Interviewer: The target is a DinB-like domain-containing protein from Bacteroidota, possibly just one domain of it: MATRTSLLLALWEEAHTRLEDKLHLITEQDLQKKLSPSPNSLGFLLRHIAEVELLFAKNIFGAKDTKIRAKTVIAKHDTGEWIDPKALNDIIIRAKSVLKAIIEKQTDADWETVIETKEFGAKTKAQALGRITSHTAYHAGQIGIILKCGEVKN

The starting design is an 81-residue minibinder: GISREEFMELFEKLMKEYEEYVKSGGADQELVKKVVDRIYDLMKEAGLLDLYKQEFPGAIVLDPEDLLELMKKFFKRMKAQ

The predicted pose of the binder on its target:
């Protein structure tokens, strides 16, 4: 019999392929591409996806040892600092690994746990998984469009 | 409720006290959370929550220290207006 955790993990992993399939297409020269007037470069978006995955892993799912600063969430635009393809690849790999591991540790009952914040109210862990799943896929779609249609602005 | 000027004054006092405490080696997660909660309540009393939430990145749970940095960014923009 499939557990809630095993089904939800498979769902999240399937959606995560939307990002993973794009990564093979991105070169260092692409990292500064934007679709004006959006301030969000490819490098910014790649960092942002990984950053938010790590924040969810830490603060929703309990990966307490996770070290991550909320740089893109606070800046809300490219600052010029996300131009190193190795650093971006490393954090993306780490984010997937950390999030996968902590999802696997959730019991079936854990998915009903309510997380409440002043900023967005009460959500269950299952709802939060849906949020991070869609967040990664949503931004992967933006990356695809920027790759095709974006320009480096100097 | 409080005025925007009262909010700005209270925010600056709170940040000065917090930063002095951090310099003395007193930083901990519980204090930062209490400071964040206090600022949130002040923004509510000043009628600034709707404006603040436009700065906030949606349903992402931040560590208290990062949330405080977001609040400082919001304060800085309000001061420049």

What does the site look like?

Designer: It combines hydrophobic helix residues, including the target's Leu55, Ile60, Val73 and Ile74, with charged loop residues, including Arg69, Lys76, Lys118 and Glu119. All structures and binding outcomes here are computed, not measured. Each round makes swaps in the best binder so far, the parent.

Interviewer: After glutamate 55 to asparagine and lysine 73 to leucine, does predicted binding go down?

Designer: Yes, it goes down. Binder Lys73 hydrogen-bonds to the backbone of target Ile74 and Ala75, which leucine's side chain cannot do. Binder position 55 also loses its backbone hydrogen bond to target Lys76, so either swap could be responsible.

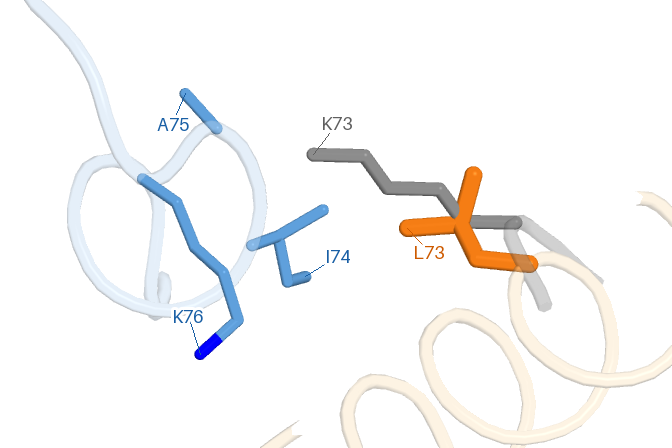
Lysine 73 to leucine, with the old side chain gray, the new one orange, and target Ile74, Ala75 and Lys76 blue. In every panel, a dashed line is a polar contact in that particular model; the discussion ignores those that don't recur across predictions.

Interviewer: Is modelled binding impaired by aspartate 37 to glutamine, tyrosine 40 to tryptophan and aspartate 66 to tyrosine?

Designer: Yes, severely, and the binder cannot be placed reliably. The parent's Asp37 and Asp66 form salt bridges with target Lys118 and Arg69, respectively, while its Tyr40 hydrogen-bonds to the Lys118 backbone. Losing both charges plausibly hurts.

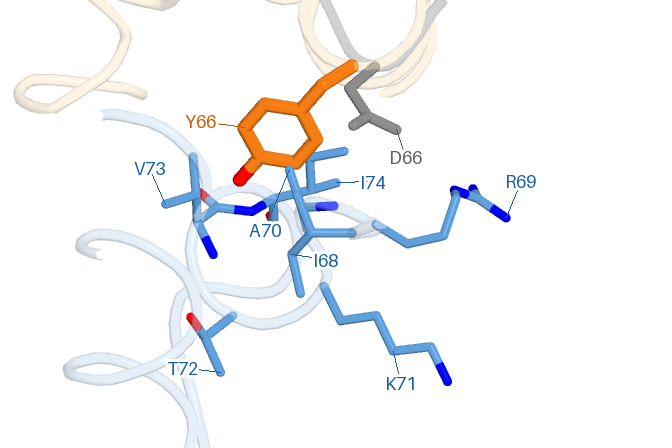
Aspartate 66 to tyrosine, laid onto the parent's pose near target Arg69, Ala70 and Ile74.

Interviewer: Are methionine 43 to alanine and phenylalanine 56 to tyrosine predicted to improve on the parent?

Designer: Yes, and this becomes the new parent. Binder Phe56 rests against target Glu119, whereas tyrosine also reaches Phe120. That aromatic contact may help, though I cannot exclude an indirect effect from position 43, which has no lasting target contact either way.

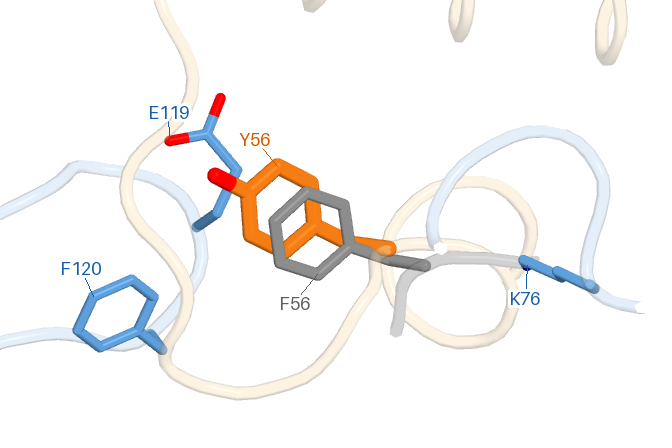
Phenylalanine 56 to tyrosine beside target Lys76, Glu119 and Phe120.

Interviewer: In which direction do tyrosine 56 to leucine, leucine 62 to arginine and glutamate 69 to glutamine push predicted binding?

Designer: Sharply downward, with no dependable binding arrangement. The binder loses the ring that meets target Glu119 and Phe120, and gains a positive charge where its Leu62 skims a largely hydrophobic patch. Its Glu69 only brushes the target in the parent.

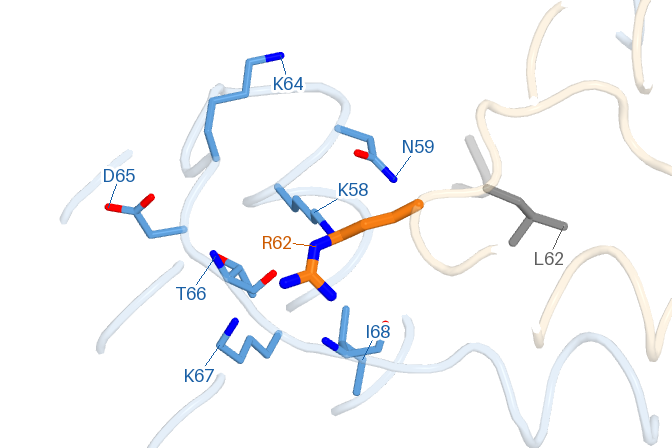
Leucine 62 to arginine, overlaid on the parent's pose near target Lys58, Asn59 and Ile68.

Interviewer: Would glutamate 17 to alanine and glutamate 55 to asparagine strengthen the modelled grip?

Designer: No, it stays roughly level, and the parent is kept. Binder position 17 makes no stable target contact. Asn55 keeps the backbone hydrogen bond to target Lys76 and trades this parent's salt bridge for another hydrogen bond. That tolerance suggests losing binder Lys73 matters more in the first round.

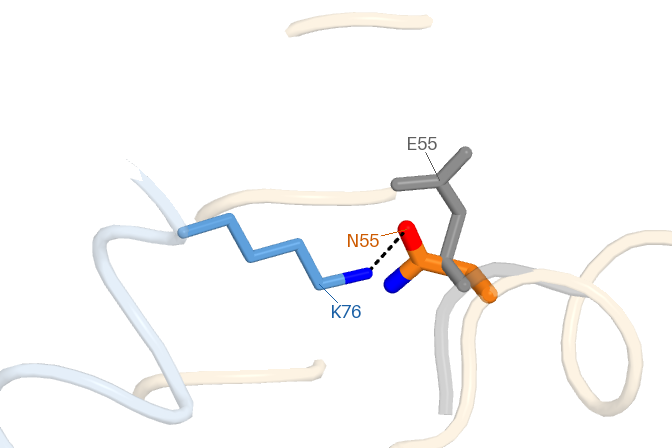
Glutamate 55 to asparagine beside target Lys76.

Interviewer: After glutamate 55 to proline and aspartate 66 to glutamate, does computed binding fall?

Designer: Yes, steeply, leaving the binder's placement uncertain. Proline may distort its third helix. Glutamate keeps the charge of Asp66, but may be too long to pair with both target Arg69 and the Ala70 backbone.

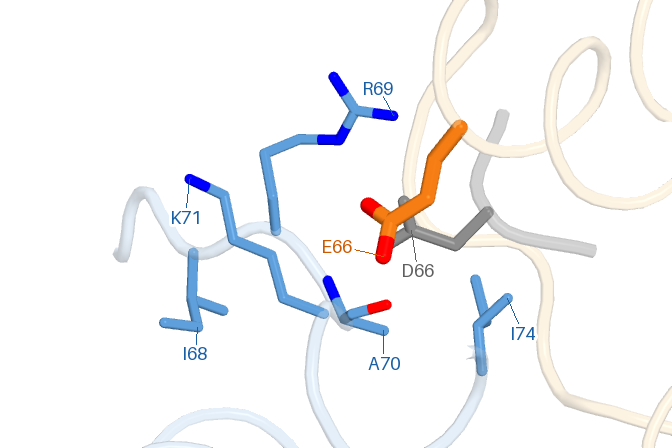
Aspartate 66 to glutamate, laid onto the parent's pose near target Arg69, Ala70 and Ile74.

Interviewer: Is predicted binding impaired by aspartate 37 to glutamate and alanine 59 to leucine?

Designer: Yes, greatly, and no trustworthy complex emerges. The binder's small loop residue Ala59 fits against target Phe120 and Lys123, where leucine might crowd. Lengthening binder Asp37 could also disturb its salt bridge to Lys118.

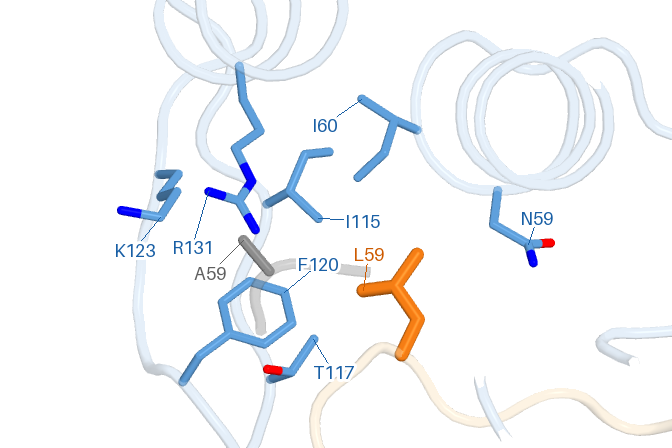
Alanine 59 to leucine, overlaid on the parent's pose near target Thr117, Phe120 and Lys123.

Interviewer: Are tyrosine 52 to glutamine, tyrosine 56 to histidine and aspartate 66 to threonine a predicted improvement?

Designer: No, a large step backward, without a reliable pose. Both binder tyrosines lie against target Glu119, and their replacements offer less surface. Threonine also cannot form the salt bridge to target Arg69. Any of these losses could contribute.

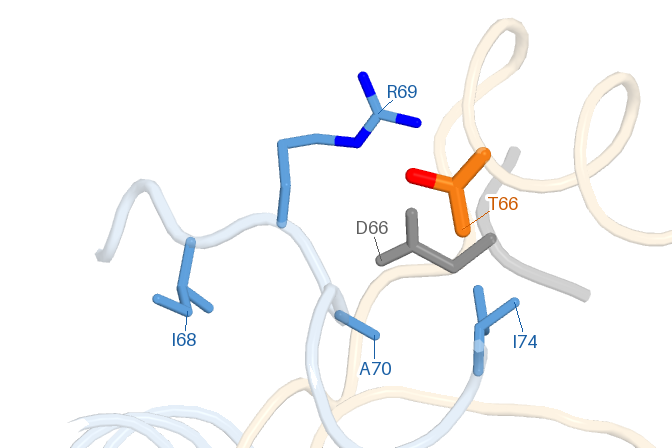
Aspartate 66 to threonine, laid onto the parent's pose near target Arg69, Ala70 and Ile74.

Interviewer: Which way do tyrosine 52 to asparagine and aspartate 63 to glutamine move modelled binding?

Designer: Far downward. Binder position 52 lets go of target Glu119. Gln63 hydrogen-bonds to target Lys58, but lacks aspartate's salt bridge there and its hydrogen bond to Asn59. The binder shifts, also losing salt bridges to target Lys76 and Lys118.

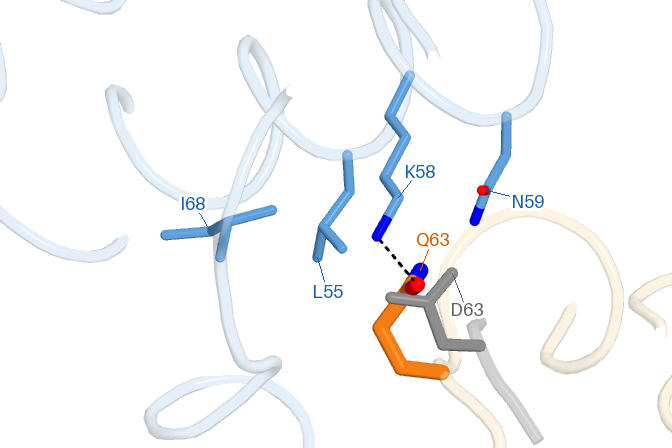
Aspartate 63 to glutamine beside target Leu55, Lys58 and Asn59.

Interviewer: Would glycine 26 to glutamate, isoleucine 60 to phenylalanine and lysine 73 to leucine tighten the predicted grip?

Designer: No, they weaken it greatly. Binder Ile60 sits against target Val52 and Leu55, while phenylalanine instead meets Phe56, Thr117, Phe120 and Arg131. Binder Tyr56 leaves target Glu119 and Phe120, suggesting a rearranged loop. The binder's Lys73 hydrogen bonds disappear too, and position 26 stays uninvolved.

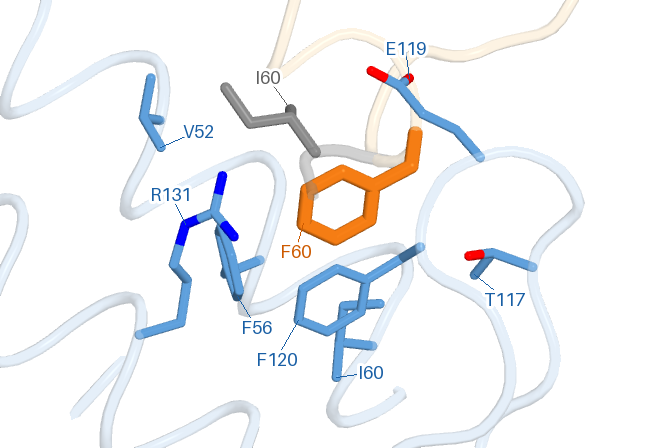
Isoleucine 60 to phenylalanine among target Val52, Phe56, Phe120 and Arg131.

Interviewer: After aspartate 37 to asparagine and aspartate 63 to histidine, does expected binding drop?

Designer: Yes, sharply, and the pose is unresolved. These binder aspartates pair with target Lys118 and Lys58, respectively. Both replacements can hydrogen-bond, but neither supplies a negative charge, which may be the problem.

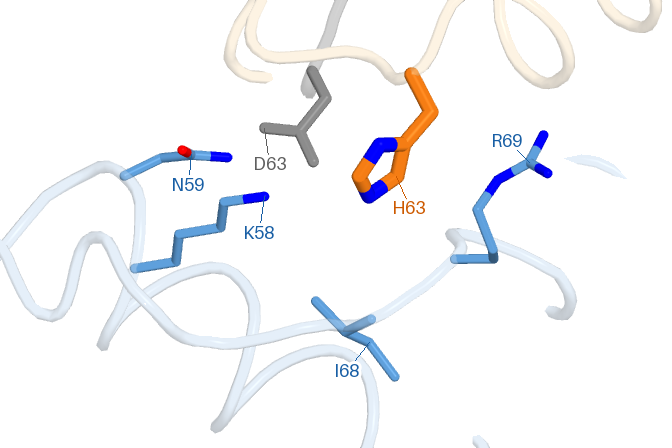
Aspartate 63 to histidine, overlaid on the parent's pose near target Lys58 and Asn59.

Interviewer: Do lysine 53 to tyrosine and tyrosine 56 to lysine impair computed binding?

Designer: Yes, badly, with no convincing placement. Binder Lys53 only grazes target Lys118 and Glu119, so a ring there probably cannot replace the one at position 56 that lies against Glu119 and Phe120.

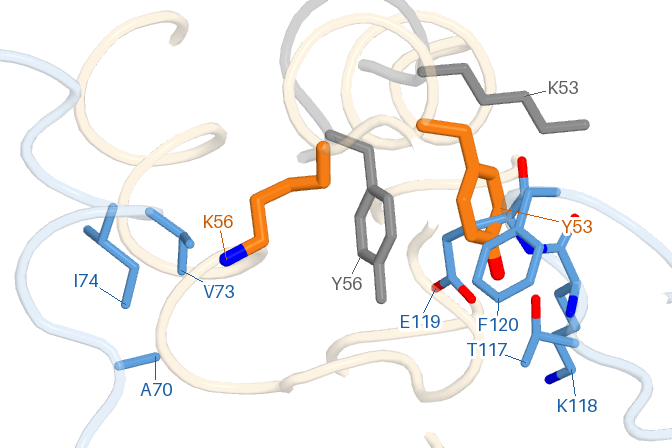
Lysine 53 to tyrosine and tyrosine 56 to lysine, laid onto the parent's pose near target Lys118, Glu119 and Phe120.

Interviewer: Are aspartate 37 to asparagine, tyrosine 56 to phenylalanine and lysine 73 to leucine expected to beat the parent?

Designer: No, they fall far behind. The binder loses Asp37's salt bridge and Lys73's hydrogen bonds, and its Phe56 lies against target Lys76 instead of Glu119 and Phe120. A new bridge from binder Asp41 to target Lys118 apparently cannot compensate.

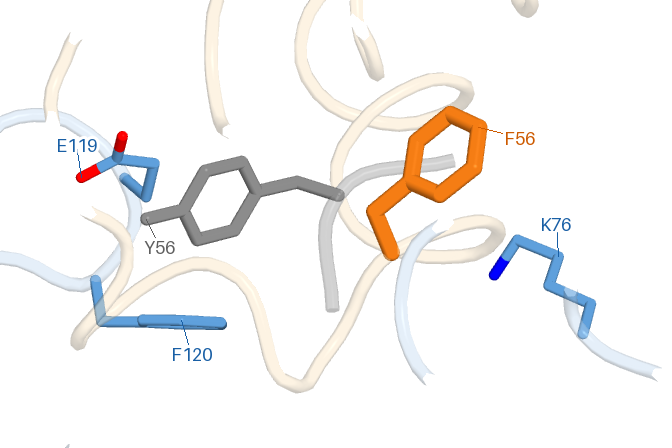
Tyrosine 56 to phenylalanine with target Lys76, Glu119 and Phe120.

Interviewer: Where do valine 61 to histidine, aspartate 66 to glutamate and leucine 70 to tyrosine push predicted binding?

Designer: Steeply downward, and the complex is too uncertain to read. Binder Val61 nestles against target Asn59, Ile60 and Phe120, a mostly hydrophobic spot that may disfavor polar histidine. The other swaps enlarge side chains beside target Ile74, possibly crowding it.

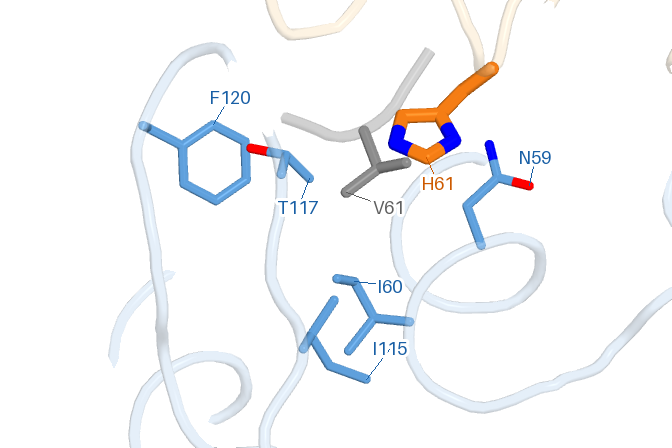
Valine 61 to histidine, overlaid on the parent's pose near target Asn59, Ile60 and Phe120.

Interviewer: Would tyrosine 40 to tryptophan, tyrosine 56 to serine and leucine 62 to tyrosine strengthen the modelled hold?

Designer: No, they weaken it. Binder Trp40 still touches target Lys118 but loses the hydrogen bond to its backbone. Binder Ser56 replaces ring packing with hydrogen bonds to target Lys76 and Glu119, and Tyr62 finds no steady partner. The new bonds seem insufficient to cover the losses.

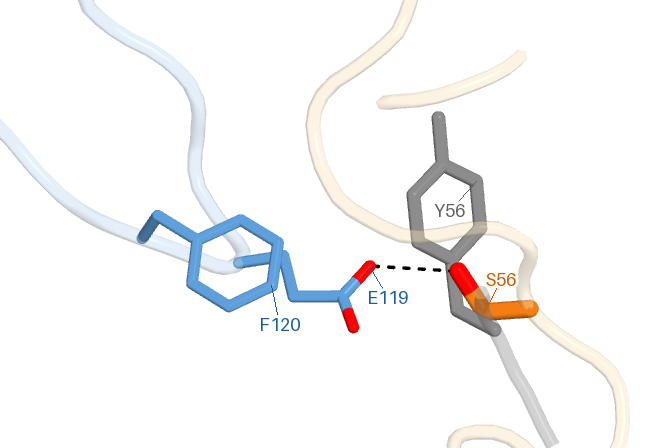
Tyrosine 56 to serine beside target Glu119 and Phe120.

Interviewer: After aspartate 37 to leucine, tyrosine 52 to asparagine and leucine 62 to methionine, does predicted binding decline?

Designer: Yes, greatly, with no credible pose. Leucine cannot form a salt bridge with target Lys118, and asparagine lacks the ring that meets target Glu119. Methionine is the milder change chemically, but its effect cannot be separated.

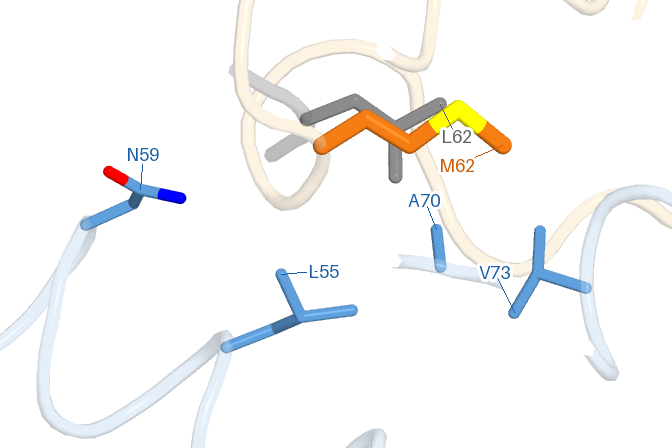
Leucine 62 to methionine among target Leu55, Asn59, Ala70 and Val73.

Interviewer: Is computed binding impaired by glycine 58 to aspartate and leucine 70 to valine?

Designer: Yes, it is. Binder Gly58 hardly reaches the target, whereas aspartate hydrogen-bonds to target His48 and His135, and binder Val70 settles against Ile74. However, the binder shifts, losing its Asp37 salt bridge and Tyr56 contacts with Glu119 and Phe120, which may outweigh the gains.

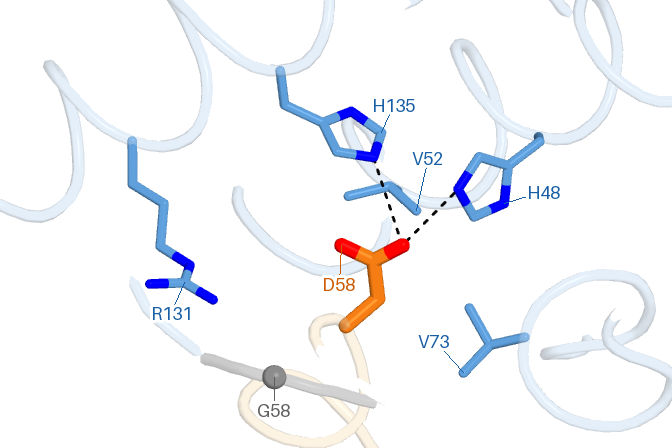
Glycine 58 to aspartate near target His48, Val52, Val73 and His135.

Interviewer: Are glutamine 54 to glutamate, tyrosine 56 to phenylalanine and valine 61 to leucine predicted to be an improvement?

Designer: Yes, a large one, and this becomes the parent. Binder Leu61 keeps valine's backbone hydrogen bond to target Asn59 and contact with Ile60, and now reaches target Phe56. Binder Glu54 newly grazes target Lys76, while the binder's own Phe56 has no lasting contact. Its Asp37 trades the salt bridge with target Lys118 for a hydrogen bond to that residue's backbone. Better hydrophobic filling by leucine is a plausible cause, but no variant isolates it.

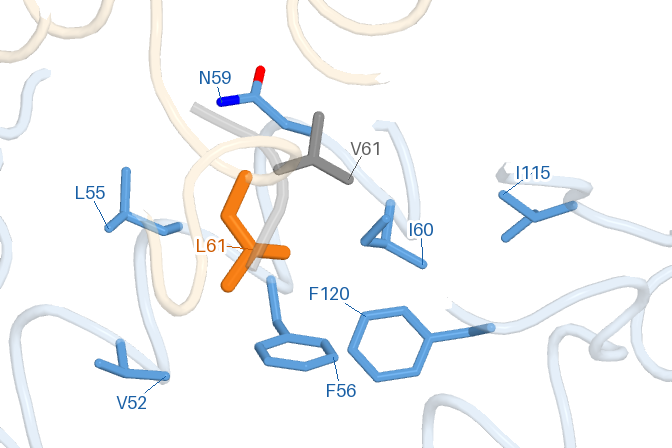
Valine 61 to leucine among target Phe56, Asn59, Ile60 and Phe120.

Interviewer: Which design is best overall?

Designer: That one, predicted to bind far better than the start, with a confidently modelled interface: GISREEFMELFEKLMKEYEEYVKSGGADQELVKKVVDRIYDLAKEAGLLDLYKEEFPGAILLDPEDLLELMKKFFKRMKAQ

It carries methionine 43 to alanine, glutamine 54 to glutamate and valine 61 to leucine. Position 56 is back to its original phenylalanine.

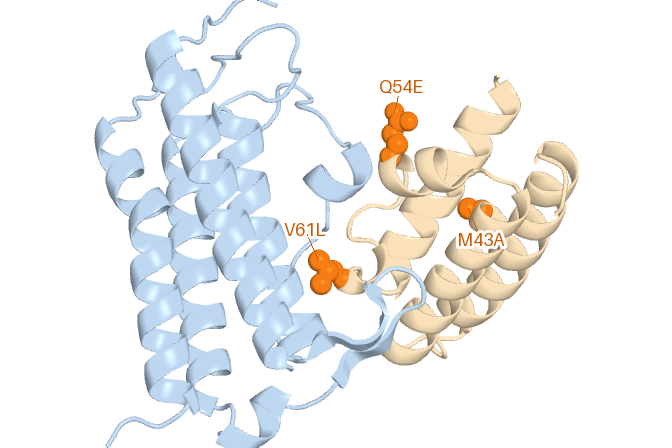
The whole final complex, target pale blue and binder pale orange, with side chains that differ from the start as orange spheres.

Interviewer: What does this target want from a binder?

Designer: The predictions favor a hydrophobic loop flanked by polar anchors. In the loop, binder Leu61 meets target Phe56 and Ile60, with aliphatic neighbors at positions 60 and 62. Short acidic side chains suit binder positions 63 and 66, pairing with target Lys58 and Arg69. Binder Leu70 covers target Ile74, while Lys73 hydrogen-bonds to its backbone. Around target Lys118 and Glu119, the favored binder offers aspartates at 37 and 41 and tyrosines at 40 and 52.

The predictions disfavor variants that replace the binder's Asp37, Asp63, Asp66 or Lys73, even with glutamate at 37 or 66, or that put rings at positions 60 to 62. They favor phenylalanine or tyrosine at 56, although the final contacts do not explain why. Since every round combines swaps, these preferences are inferences, and new contacts are best treated cautiously when they displace the existing anchors.